# Tuning a nanobody against a small DUF3791 protein

The target is a DUF3791 domain-containing protein from the bacterial family Prevotellaceae, and the sequence used here may be just one domain of it. The binding site spans helical surfaces, a short loop and the C-terminal tail. The binder is a nanobody of 122 residues, numbered sequentially along the chain rather than by an antibody scheme.

Target sequence: MDKIRYINMCITQFGKAFGMPSDMSFNYLKEHKALDFIDECYAAEHLLSLDDAIHDMLIISRRNGGTI

Starting nanobody: QVQLQESGGGLVQAGGSLRLSCAASGNLDNVILTGWYRQAPGKERELVAGINEEGSTLYADSVKGRFTISRDNAKNTVYLQMNSLKPEDTAVYYCAVIKLSVSSSSPFEAYWGQGTQVTVSS

Folding the sequences together gives this model.
């Protein structure tokens, strides 16, 4: 799976986990630096389970002012 | 493991207000979000507003400035004040608690109330 497709899947699946439409999920993850994290760490992150990637995005978001 | 009871729904004219309440009981350890979701006919359930253990809040863009989530920790109760209601706010509103899961099958566990109908007439 290429990087752009992976990032879009992460956005969508994070949204499904928390009941966010994809635009809300994107804005949330971008605002709280989780997309920057996935982009920079793609080589390692895309080898993890999707659940692990969602958990990492949650941790990064919370460390950067996220509510969830 | 978590029980949720919603109240406060009903029929209201556009421009009106309602206040929803959600009383939570049971095991509230490891809660990461308590909040309100809504589901209109033919649509997916969506997050409306949430509040975390530190009191930080999150709102859907469609309700910002009109809805306010708050919490009374002494009563384990979360409120949704809904002002300037529109017909498009018509939905079943669910209280939800999201916890970190200890199971390997899912990272999160969600607990739901039975839902309360909000109907906004023009």
């Amino acid at each position: 799976m290429d990087k752009i497709r992976y990032i879009n899947m992460c956005i969508t699946q994070f949204g499904k986990a928390f009941g966010m439409p994809s635009d809300m999920s994107f804005n949330y993850l971008k605002e709280h630096k989780a997309l920057d994290f996935i982009d920079e760490c793609y080589a390692a992150e895309h080898l993890l389970s999707l659940d692990d990637a969602i958990h990492d995005m949650l941790i990064i978001s919370r460390r950067n002012g996220g509510t969830i | 493991q978590v029980q949720l009871q919603e109240s406060g729904g009903g029929l209201v004219q556009a421009g009106g207000s309602l206040r929803l309440s959600c009383a939570a009981s049971g095991n509230l350890d490891n809660v990461i979000l308590t909040g309100w979701y809504r589901q209109a006919p033919g649509k997916e359930r969506e997050l409306v507003a949430g509040i975390n253990e530190e009191g930080s809040t999150l709102y859907a863009d469609s309700v910002k400035g009109r809805f306010t989530i708050s919490r009374d920790n002494a009563k384990n109760t979360v409120y949704l004040q809904m002002n300037s209601l529109k017909p498009e706010d018509t939905a079943v509103y669910y209280c939800a608690v999201i916890k970190l899961s200890v199971s390997s099958s899912s990272p999160f566990e969600a607990y739901w109330g039975q839902g309360t109908q909000v109907t906004v007439s023009s």

Every structure and every change in binding described here is a computational prediction, not a measurement.

In the starting complex, the nanobody's framework residues Tyr37 and Leu47 hydrogen bond to the backbone of target Phe18 and Gly19. CDR1 reaches the target's last residue, Ile68, while CDR2 hydrogen bonds to target Thr67 and forms a salt bridge with target Arg62. CDR3 rests on the helices, around target Phe18 and Asp51.

Each variant is built from, and compared with, the parent sequence, meaning the best design up to that point. All replacements are in the nanobody.

## The helical face and the target's tail

Isoleucine in place of Pro107, in CDR3, is expected to enhance affinity. The proline packs against target Asp51, and isoleucine keeps that contact while also reaching target His55. Its branched side chain probably covers more of the helix than the compact proline ring can. This variant becomes the parent sequence.

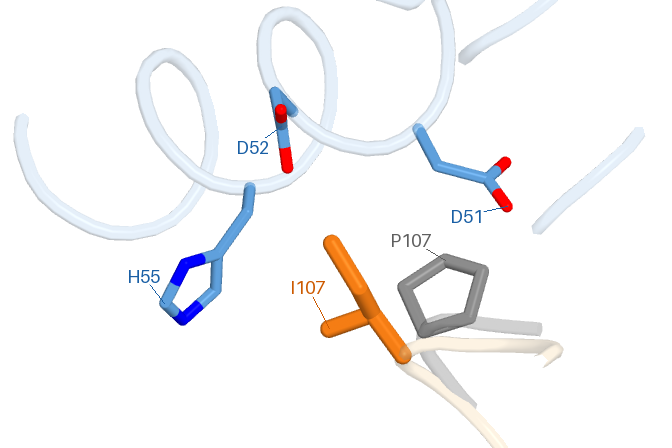
Isoleucine in place of Pro107 beside target Asp51, Asp52 and His55, with the old side chain in gray, the new one in orange and the target's residues in blue. Throughout, dashed lines are the polar contacts of just the one model drawn; the discussion ignores those that don't recur across predictions.

In CDR1, isoleucine in place of Leu33 leaves predicted binding about the same. Leucine rests on target Ile68. Isoleucine touches both Ile68 and Thr67, and the nanobody's neighboring Ile32 settles against target Phe18 and Leu58. The added contacts bring no clear benefit, so Leu33 stays.

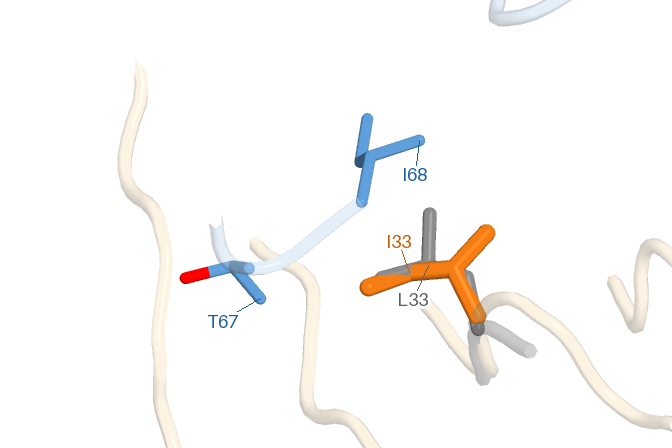
Isoleucine in place of Leu33, with target Thr67 and Ile68.

Tryptophan in place of Leu33 is predicted to diminish binding. It still packs on target Ile68, and new contacts appear elsewhere with target Arg62, Asp51 and Asp52. However, the nanobody's Ser56 and Thr57 lose their hydrogen bonds to target Thr67. The bulky ring may shift the tail away from CDR2, at a cost the new contacts do not repay.

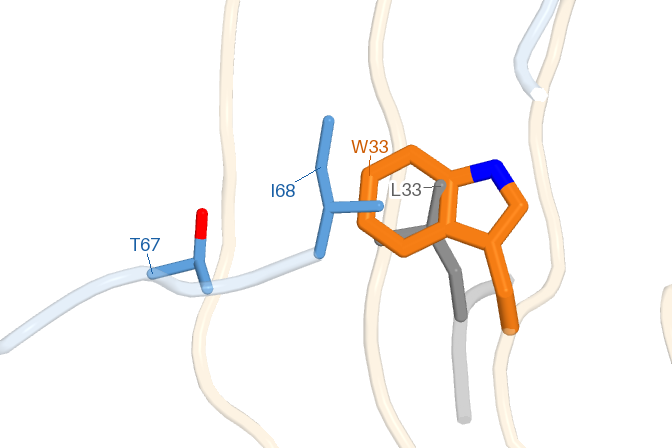
Tryptophan in place of Leu33, with target Thr67 and Ile68.

With alanine in place of Ser56, in CDR2, affinity is expected to fall. Serine both hydrogen bonds to target Thr67 and packs against it, whereas alanine only grazes it. Since the two residues differ by just a hydroxyl, that group looks important for holding the tail.

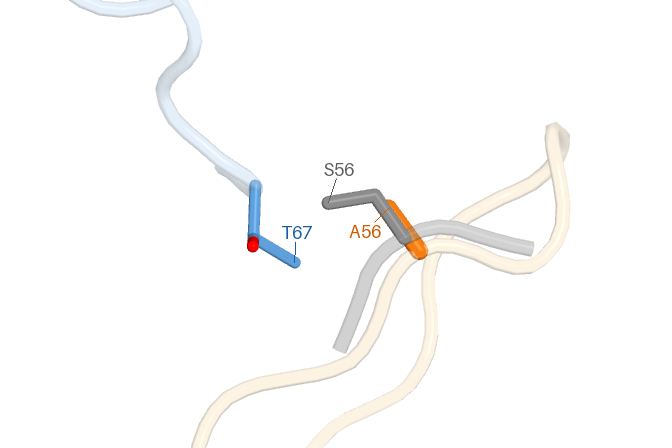
Alanine in place of Ser56, next to target Thr67.

## Around target Thr67 and Phe18

Arginine in place of Gly50, together with valine in place of Leu100, is predicted to diminish binding sharply. In the parent sequence, Gly50 of CDR2 lies just within reach of target Thr67, and Leu100 of CDR3 brushes target His55 and Leu58. The variant has no reliable modelled pose. Arginine may not fit where glycine sat, but the two replacements cannot be judged separately.

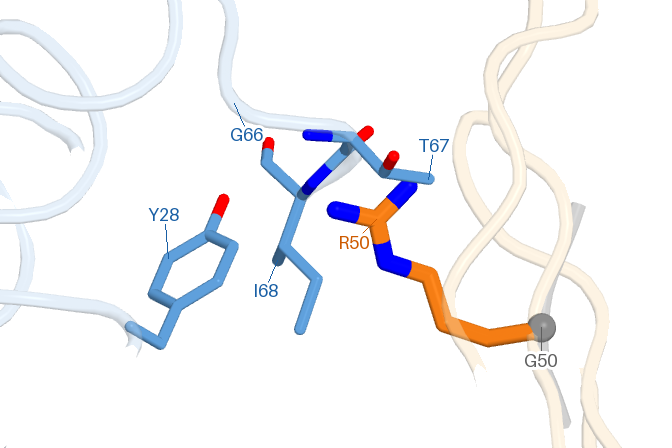
Arginine in place of Gly50, overlaid on the parent's pose, with target Tyr28, Gly66, Thr67 and Ile68.

Tryptophan in place of Phe108, in CDR3, is expected to reduce affinity. Phenylalanine sits on a hydrophobic patch formed by target Phe18, Ile54 and Leu58. With tryptophan, the complex is too uncertain to assign contacts. One possibility is that the double ring is too large for this spot.

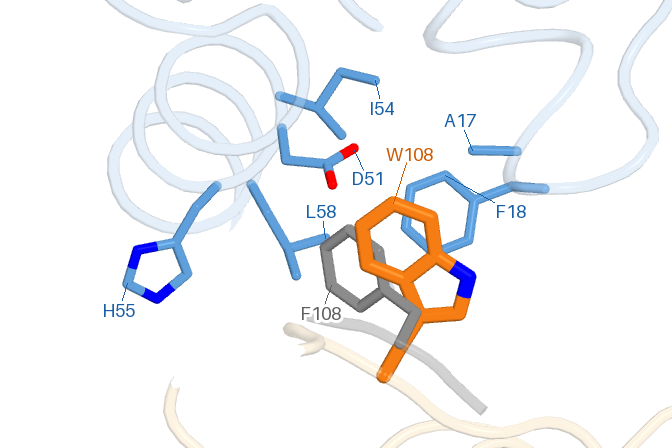
Tryptophan in place of Phe108, among target Ala17, Phe18, Asp51, Ile54, His55 and Leu58.

The next variant has asparagine in place of Gly50, isoleucine in place of Glu53 and threonine in place of Leu100. It is expected to reduce affinity greatly, and it yields no dependable pose. Isoleucine cannot reproduce the salt bridge from Glu53 to target Arg62, asparagine adds bulk near target Thr67, and threonine puts a shorter, more polar group near target Leu58. Any of these could contribute.

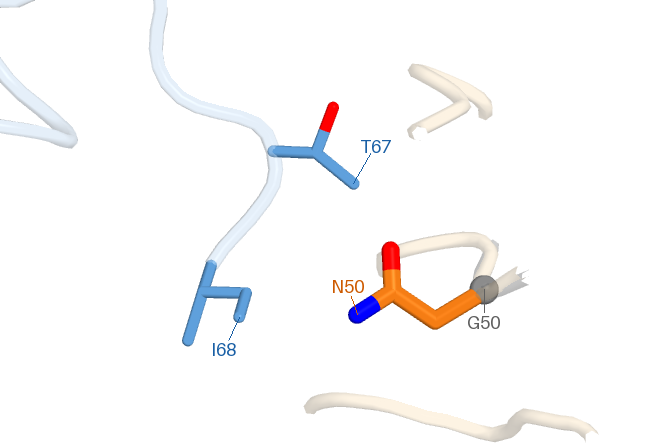
Asparagine in place of Gly50, overlaid on the parent's pose, with target Thr67 and Ile68.

Alanine in place of Leu33, tyrosine in place of Glu54 and tryptophan in place of Tyr59 are together predicted to diminish binding severely. Again the placement of the nanobody is uncertain. Alanine removes most of the side chain that rests on target Ile68, and tyrosine removes a negative charge near target Arg62. Tyr59 only skims target Met24, so its contacts say little about the result.

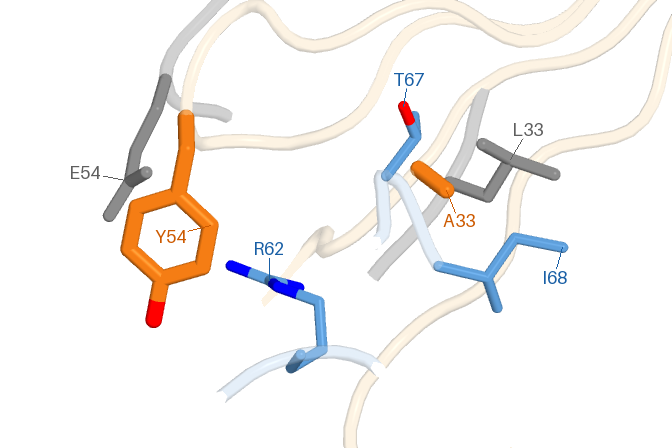
Alanine in place of Leu33 and tyrosine in place of Glu54, overlaid on the parent's pose, with target Arg62, Thr67 and Ile68.

Threonine in place of Leu33, on its own, is expected to reduce affinity steeply and leaves no trustworthy pose. Threonine branches like isoleucine but is smaller and carries a hydroxyl, making it a poorer partner for target Ile68. Taken together, the variants at position 33 suggest a need for a medium-sized hydrophobic side chain.

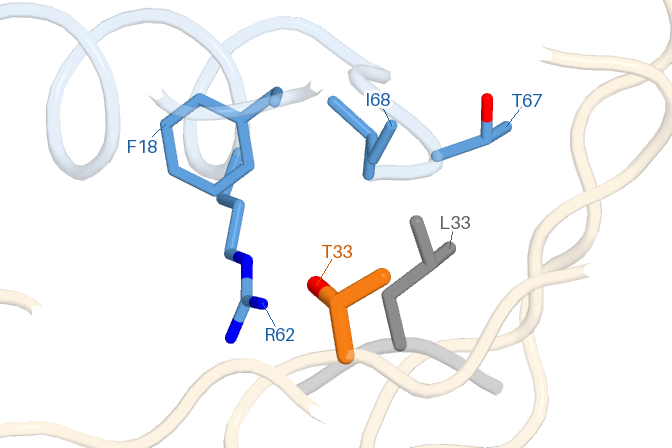
Threonine in place of Leu33, with target Phe18, Arg62, Thr67 and Ile68.

Glutamine in place of Phe108 is predicted to boost binding. It gives up the packing on target Ile54 and Leu58, keeps the contact with Phe18, and adds a hydrogen bond to the backbone of target Ala17. An aromatic ring is evidently not required here, and a slimmer, flexible side chain may fit more easily. Gln108 joins Ile107 in the parent sequence.

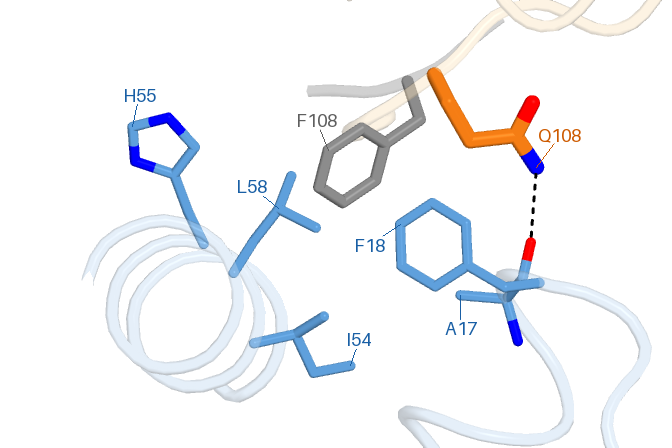
Glutamine in place of Phe108, with target Ala17, Phe18, Ile54, His55 and Leu58.

## The CDR loops near target Leu58 and the tail

A variant with threonine in place of Ile32, valine in place of Leu100 and leucine in place of Ser106 is predicted to diminish binding substantially. Ile32 of CDR1 lightly touches target Phe18, Leu58 and Thr67, while threonine only brushes target Arg62. Val100 makes no consistent contact, and Leu106, in CDR3, merely skims target Asp51 and His55. The nanobody's Ser56 also stops packing on target Thr67. Thinner hydrophobic cover around target Leu58 is a plausible cause, though no single replacement can be blamed.

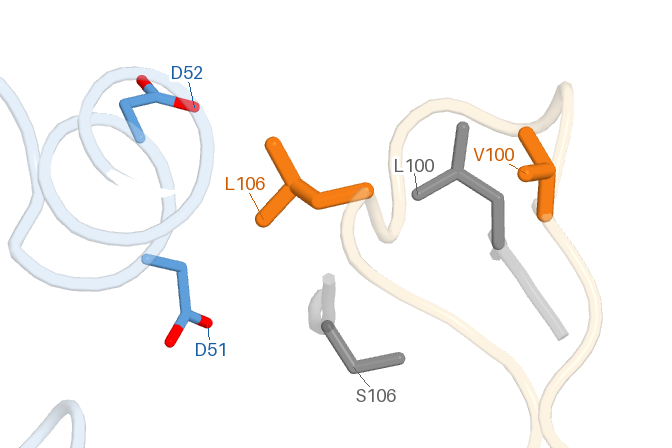
Leucine in place of Ser106 and valine in place of Leu100, with the parent overlaid on the new pose and target Asp51 and Asp52 shown.

Pairing valine in place of Ile32 with arginine in place of Ser106 is expected to reduce affinity. Valine retains only the faint contact with target Thr67. Ser106 lies close to target Asp51, which might suit a positive charge, yet here the arginine finds no steady partner. In this variant, neither new side chain engages the target well.

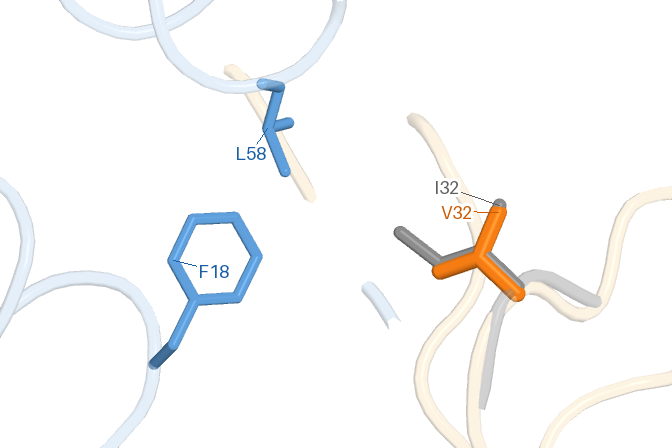
Valine in place of Ile32, with target Phe18 and Leu58.

For valine in place of Ile32, glycine in place of Ser56 and arginine in place of Leu100, the prediction is greatly diminished binding, with no well-defined pose. Glycine removes the hydroxyl that bonds to target Thr67, and arginine brings a charge toward the hydrophobic target Leu58. Both are plausible costs, but their shares are unknown.

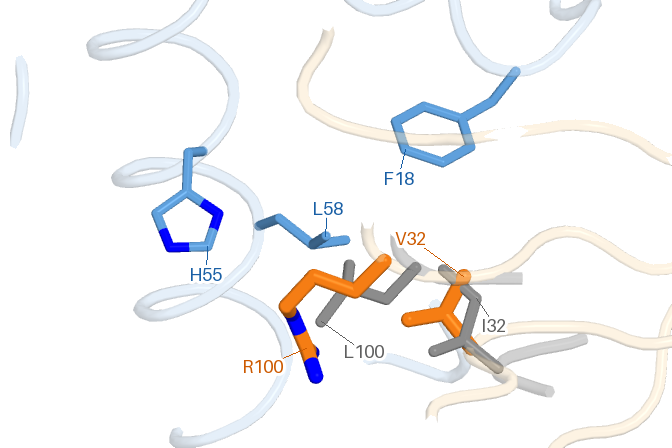
Valine in place of Ile32 and arginine in place of Leu100, with target Phe18, His55 and Leu58.

Glycine in place of Ser56, alone, is expected to reduce affinity. Like alanine, it loses the hydrogen bond and keeps only a faint contact with target Thr67, which strengthens the case for the hydroxyl. The drop is smaller than in the previous variant, so the other replacements there probably added to the loss.

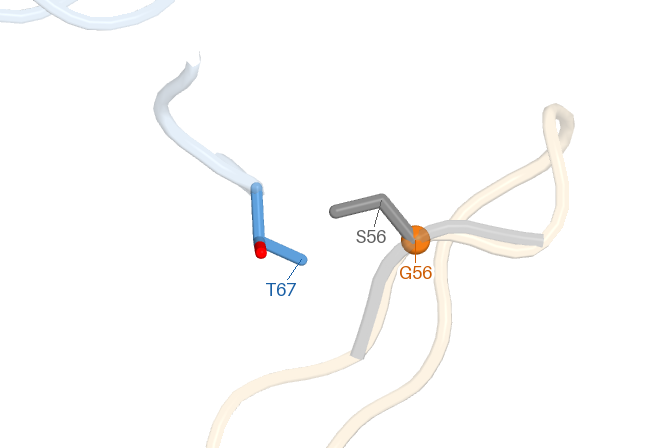
Glycine in place of Ser56, next to target Thr67.

Lysine in place of Gly50 is predicted to diminish binding drastically, and the complex can no longer be modelled with confidence. This time position 50 changes by itself. Lysine, arginine and the uncharged asparagine all appear in variants with large predicted losses, which suggests a shortage of room beside target Thr67.

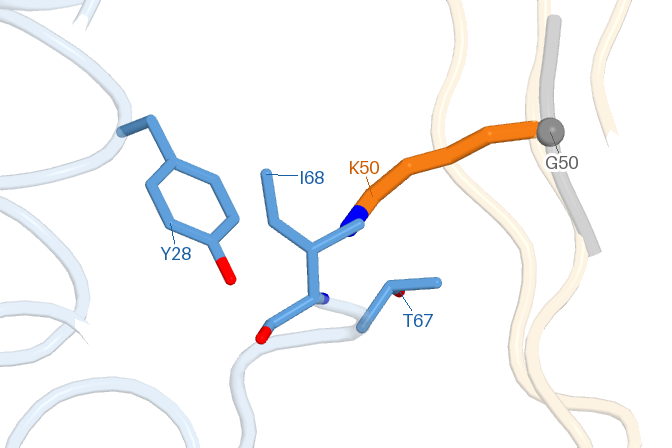
Lysine in place of Gly50, overlaid on the parent's pose, with target Tyr28, Thr67 and Ile68.

Valine in place of Ile32, tyrosine in place of Leu100 and leucine in place of Gln108 are together expected to enhance affinity greatly. Val32 now packs on target Phe18 and Ile68. Tyr100 lies against target His55 and Leu58, where leucine only brushed the latter. Leu108 gives up the hydrogen bond to target Ala17 but stays on Phe18.

Elsewhere, the nanobody's Ile98 packs on target Phe18 and the backbone of its Ile107 hydrogen bonds to target Asp51, while its own Leu58 loses contact with target Tyr28. Better packing across the hydrophobic center probably explains the gain. The credit belongs to the combination, especially as Val32 also appears in less favorable variants. All three replacements enter the parent sequence.

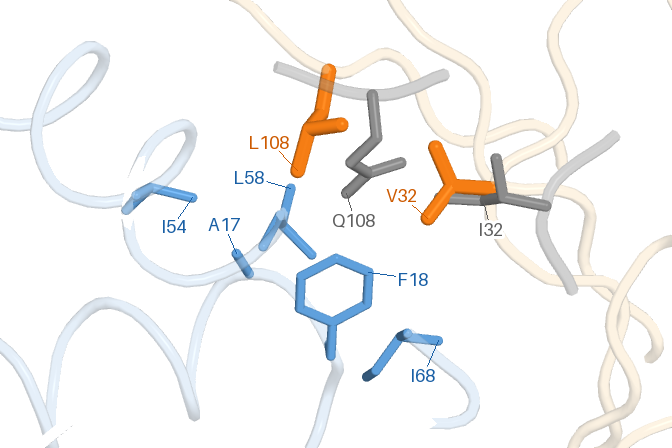
Valine in place of Ile32 and leucine in place of Gln108, with target Ala17, Phe18, Ile54, Leu58 and Ile68.

## The polar rim at target Arg62, Asp51 and His55

Combining tyrosine in place of Glu53 with leucine in place of both Ser56 and Ser106 is predicted to diminish binding. Tyr53 trades the salt bridge with target Arg62 for a glancing contact, and Leu56 packs on target Thr67 without a hydrogen bond. Leu106 reaches target His55, but Tyr100 leaves target Leu58 and Ile107 lets go of target Asp51. Nonpolar bulk seems a poor substitute for the polar pairings on this rim.

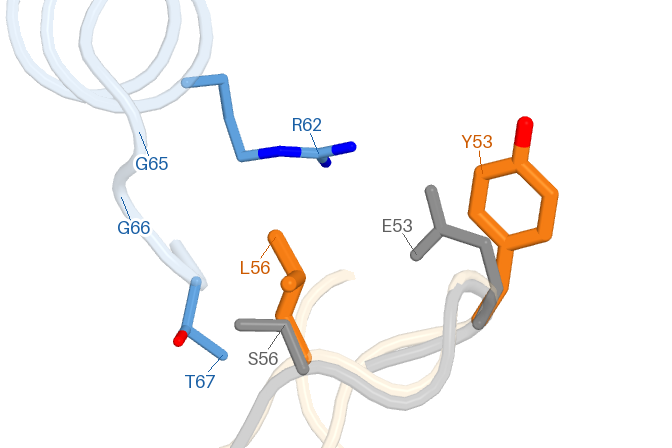
Leucine in place of Ser56 and tyrosine in place of Glu53, with target Arg62, Gly65, Gly66 and Thr67.

With arginine in place of Ser106 and threonine in place of Ala110, expected affinity is essentially unchanged. Arginine turns a slight contact with target Asp51 into a salt bridge, while position 110 of CDR3 stays clear of the target either way. The salt bridge may be too exposed to water to add much, or the threonine may offset it. Neither replacement is kept.

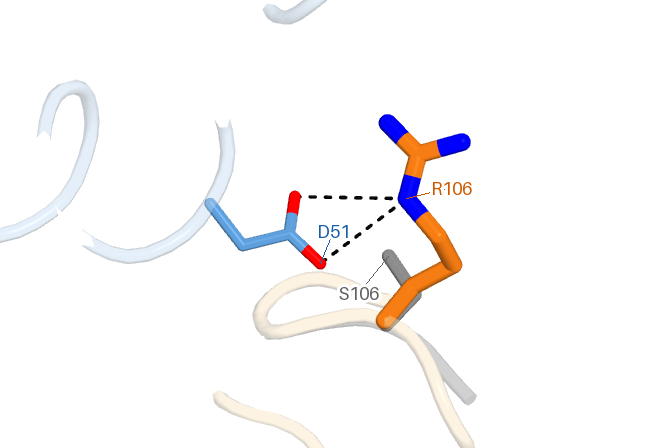
Arginine in place of Ser106, with target Asp51.

Alanine in place of Ser101, alongside arginine in place of Ser106, is predicted to boost binding. Here Arg106 packs on target Asp51 and His55 and hydrogen bonds to the histidine. Val32 gains target Leu58 as Tyr100 loses it, and Ile107 gives up its contacts with target Asp51. Neither residue at position 101 touches the target consistently, so any effect of the alanine is probably indirect, perhaps through the shape of CDR3. Both replacements are kept.

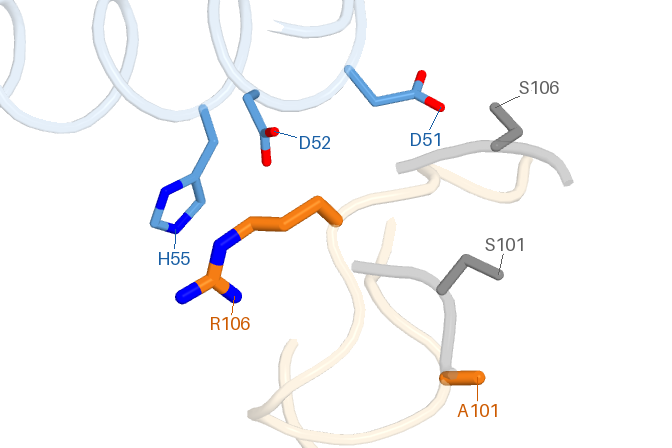
Arginine in place of Ser106 and alanine in place of Ser101, with the parent overlaid on the new pose and target Asp51, Asp52 and His55 shown.

## The whole interface

That last variant is the best design overall. It differs from the start by Val32, Tyr100, Ala101, Arg106, Ile107 and Leu108. Its interface is modelled with confidence, and it is expected to have much higher affinity than the starting nanobody.

Final nanobody: QVQLQESGGGLVQAGGSLRLSCAASGNLDNVVLTGWYRQAPGKERELVAGINEEGSTLYADSVKGRFTISRDNAKNTVYLQMNSLKPEDTAVYYCAVIKYAVSSSRILEAYWGQGTQVTVSS

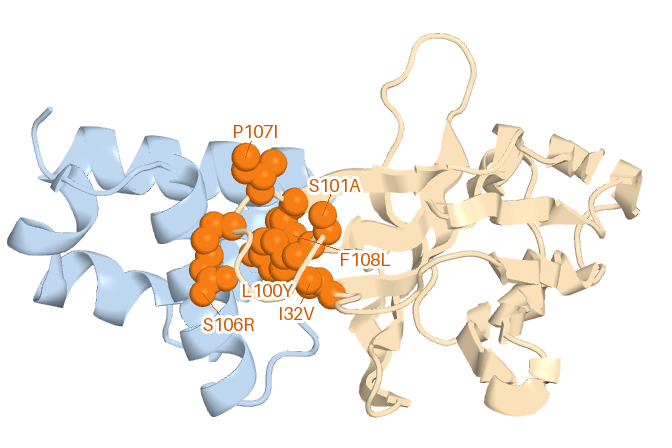
The final complex, with the target in pale blue, the nanobody in pale orange and the side chains that differ from the start as orange spheres.

At the center, the predictions favor surrounding target Phe18 with aliphatic side chains, supplied by the nanobody's Val32, Ile98 and Leu108. Glutamine also suits position 108, while tryptophan does not. Framework Tyr37 and Leu47 anchor the adjoining target backbone, although neither was varied.

Along the target's tail, they favor leucine or isoleucine at nanobody position 33 against Ile68, and serine at 56, which joins the nanobody's Asn52 and Thr57 in hydrogen bonding to Thr67. Glu53 and Glu54 both form salt bridges with target Arg62 in the final complex, and the variants that replace either fare worse, though always with other changes present.

On the helical face, the favored combination places Tyr100 and Arg106 against target His55, with the benefit of the arginine apparently depending on the surrounding sequence. Isoleucine is preferred to proline at 107, even though its direct contacts fade in the final design.

The predictions argue against adding a side chain at nanobody position 50, removing the hydroxyl at 56, and putting a small polar residue or a bulky ring at 33. Overall, they favor snug hydrophobic packing around target Phe18 and Ile68, bordered by polar partners for Thr67, Arg62 and His55.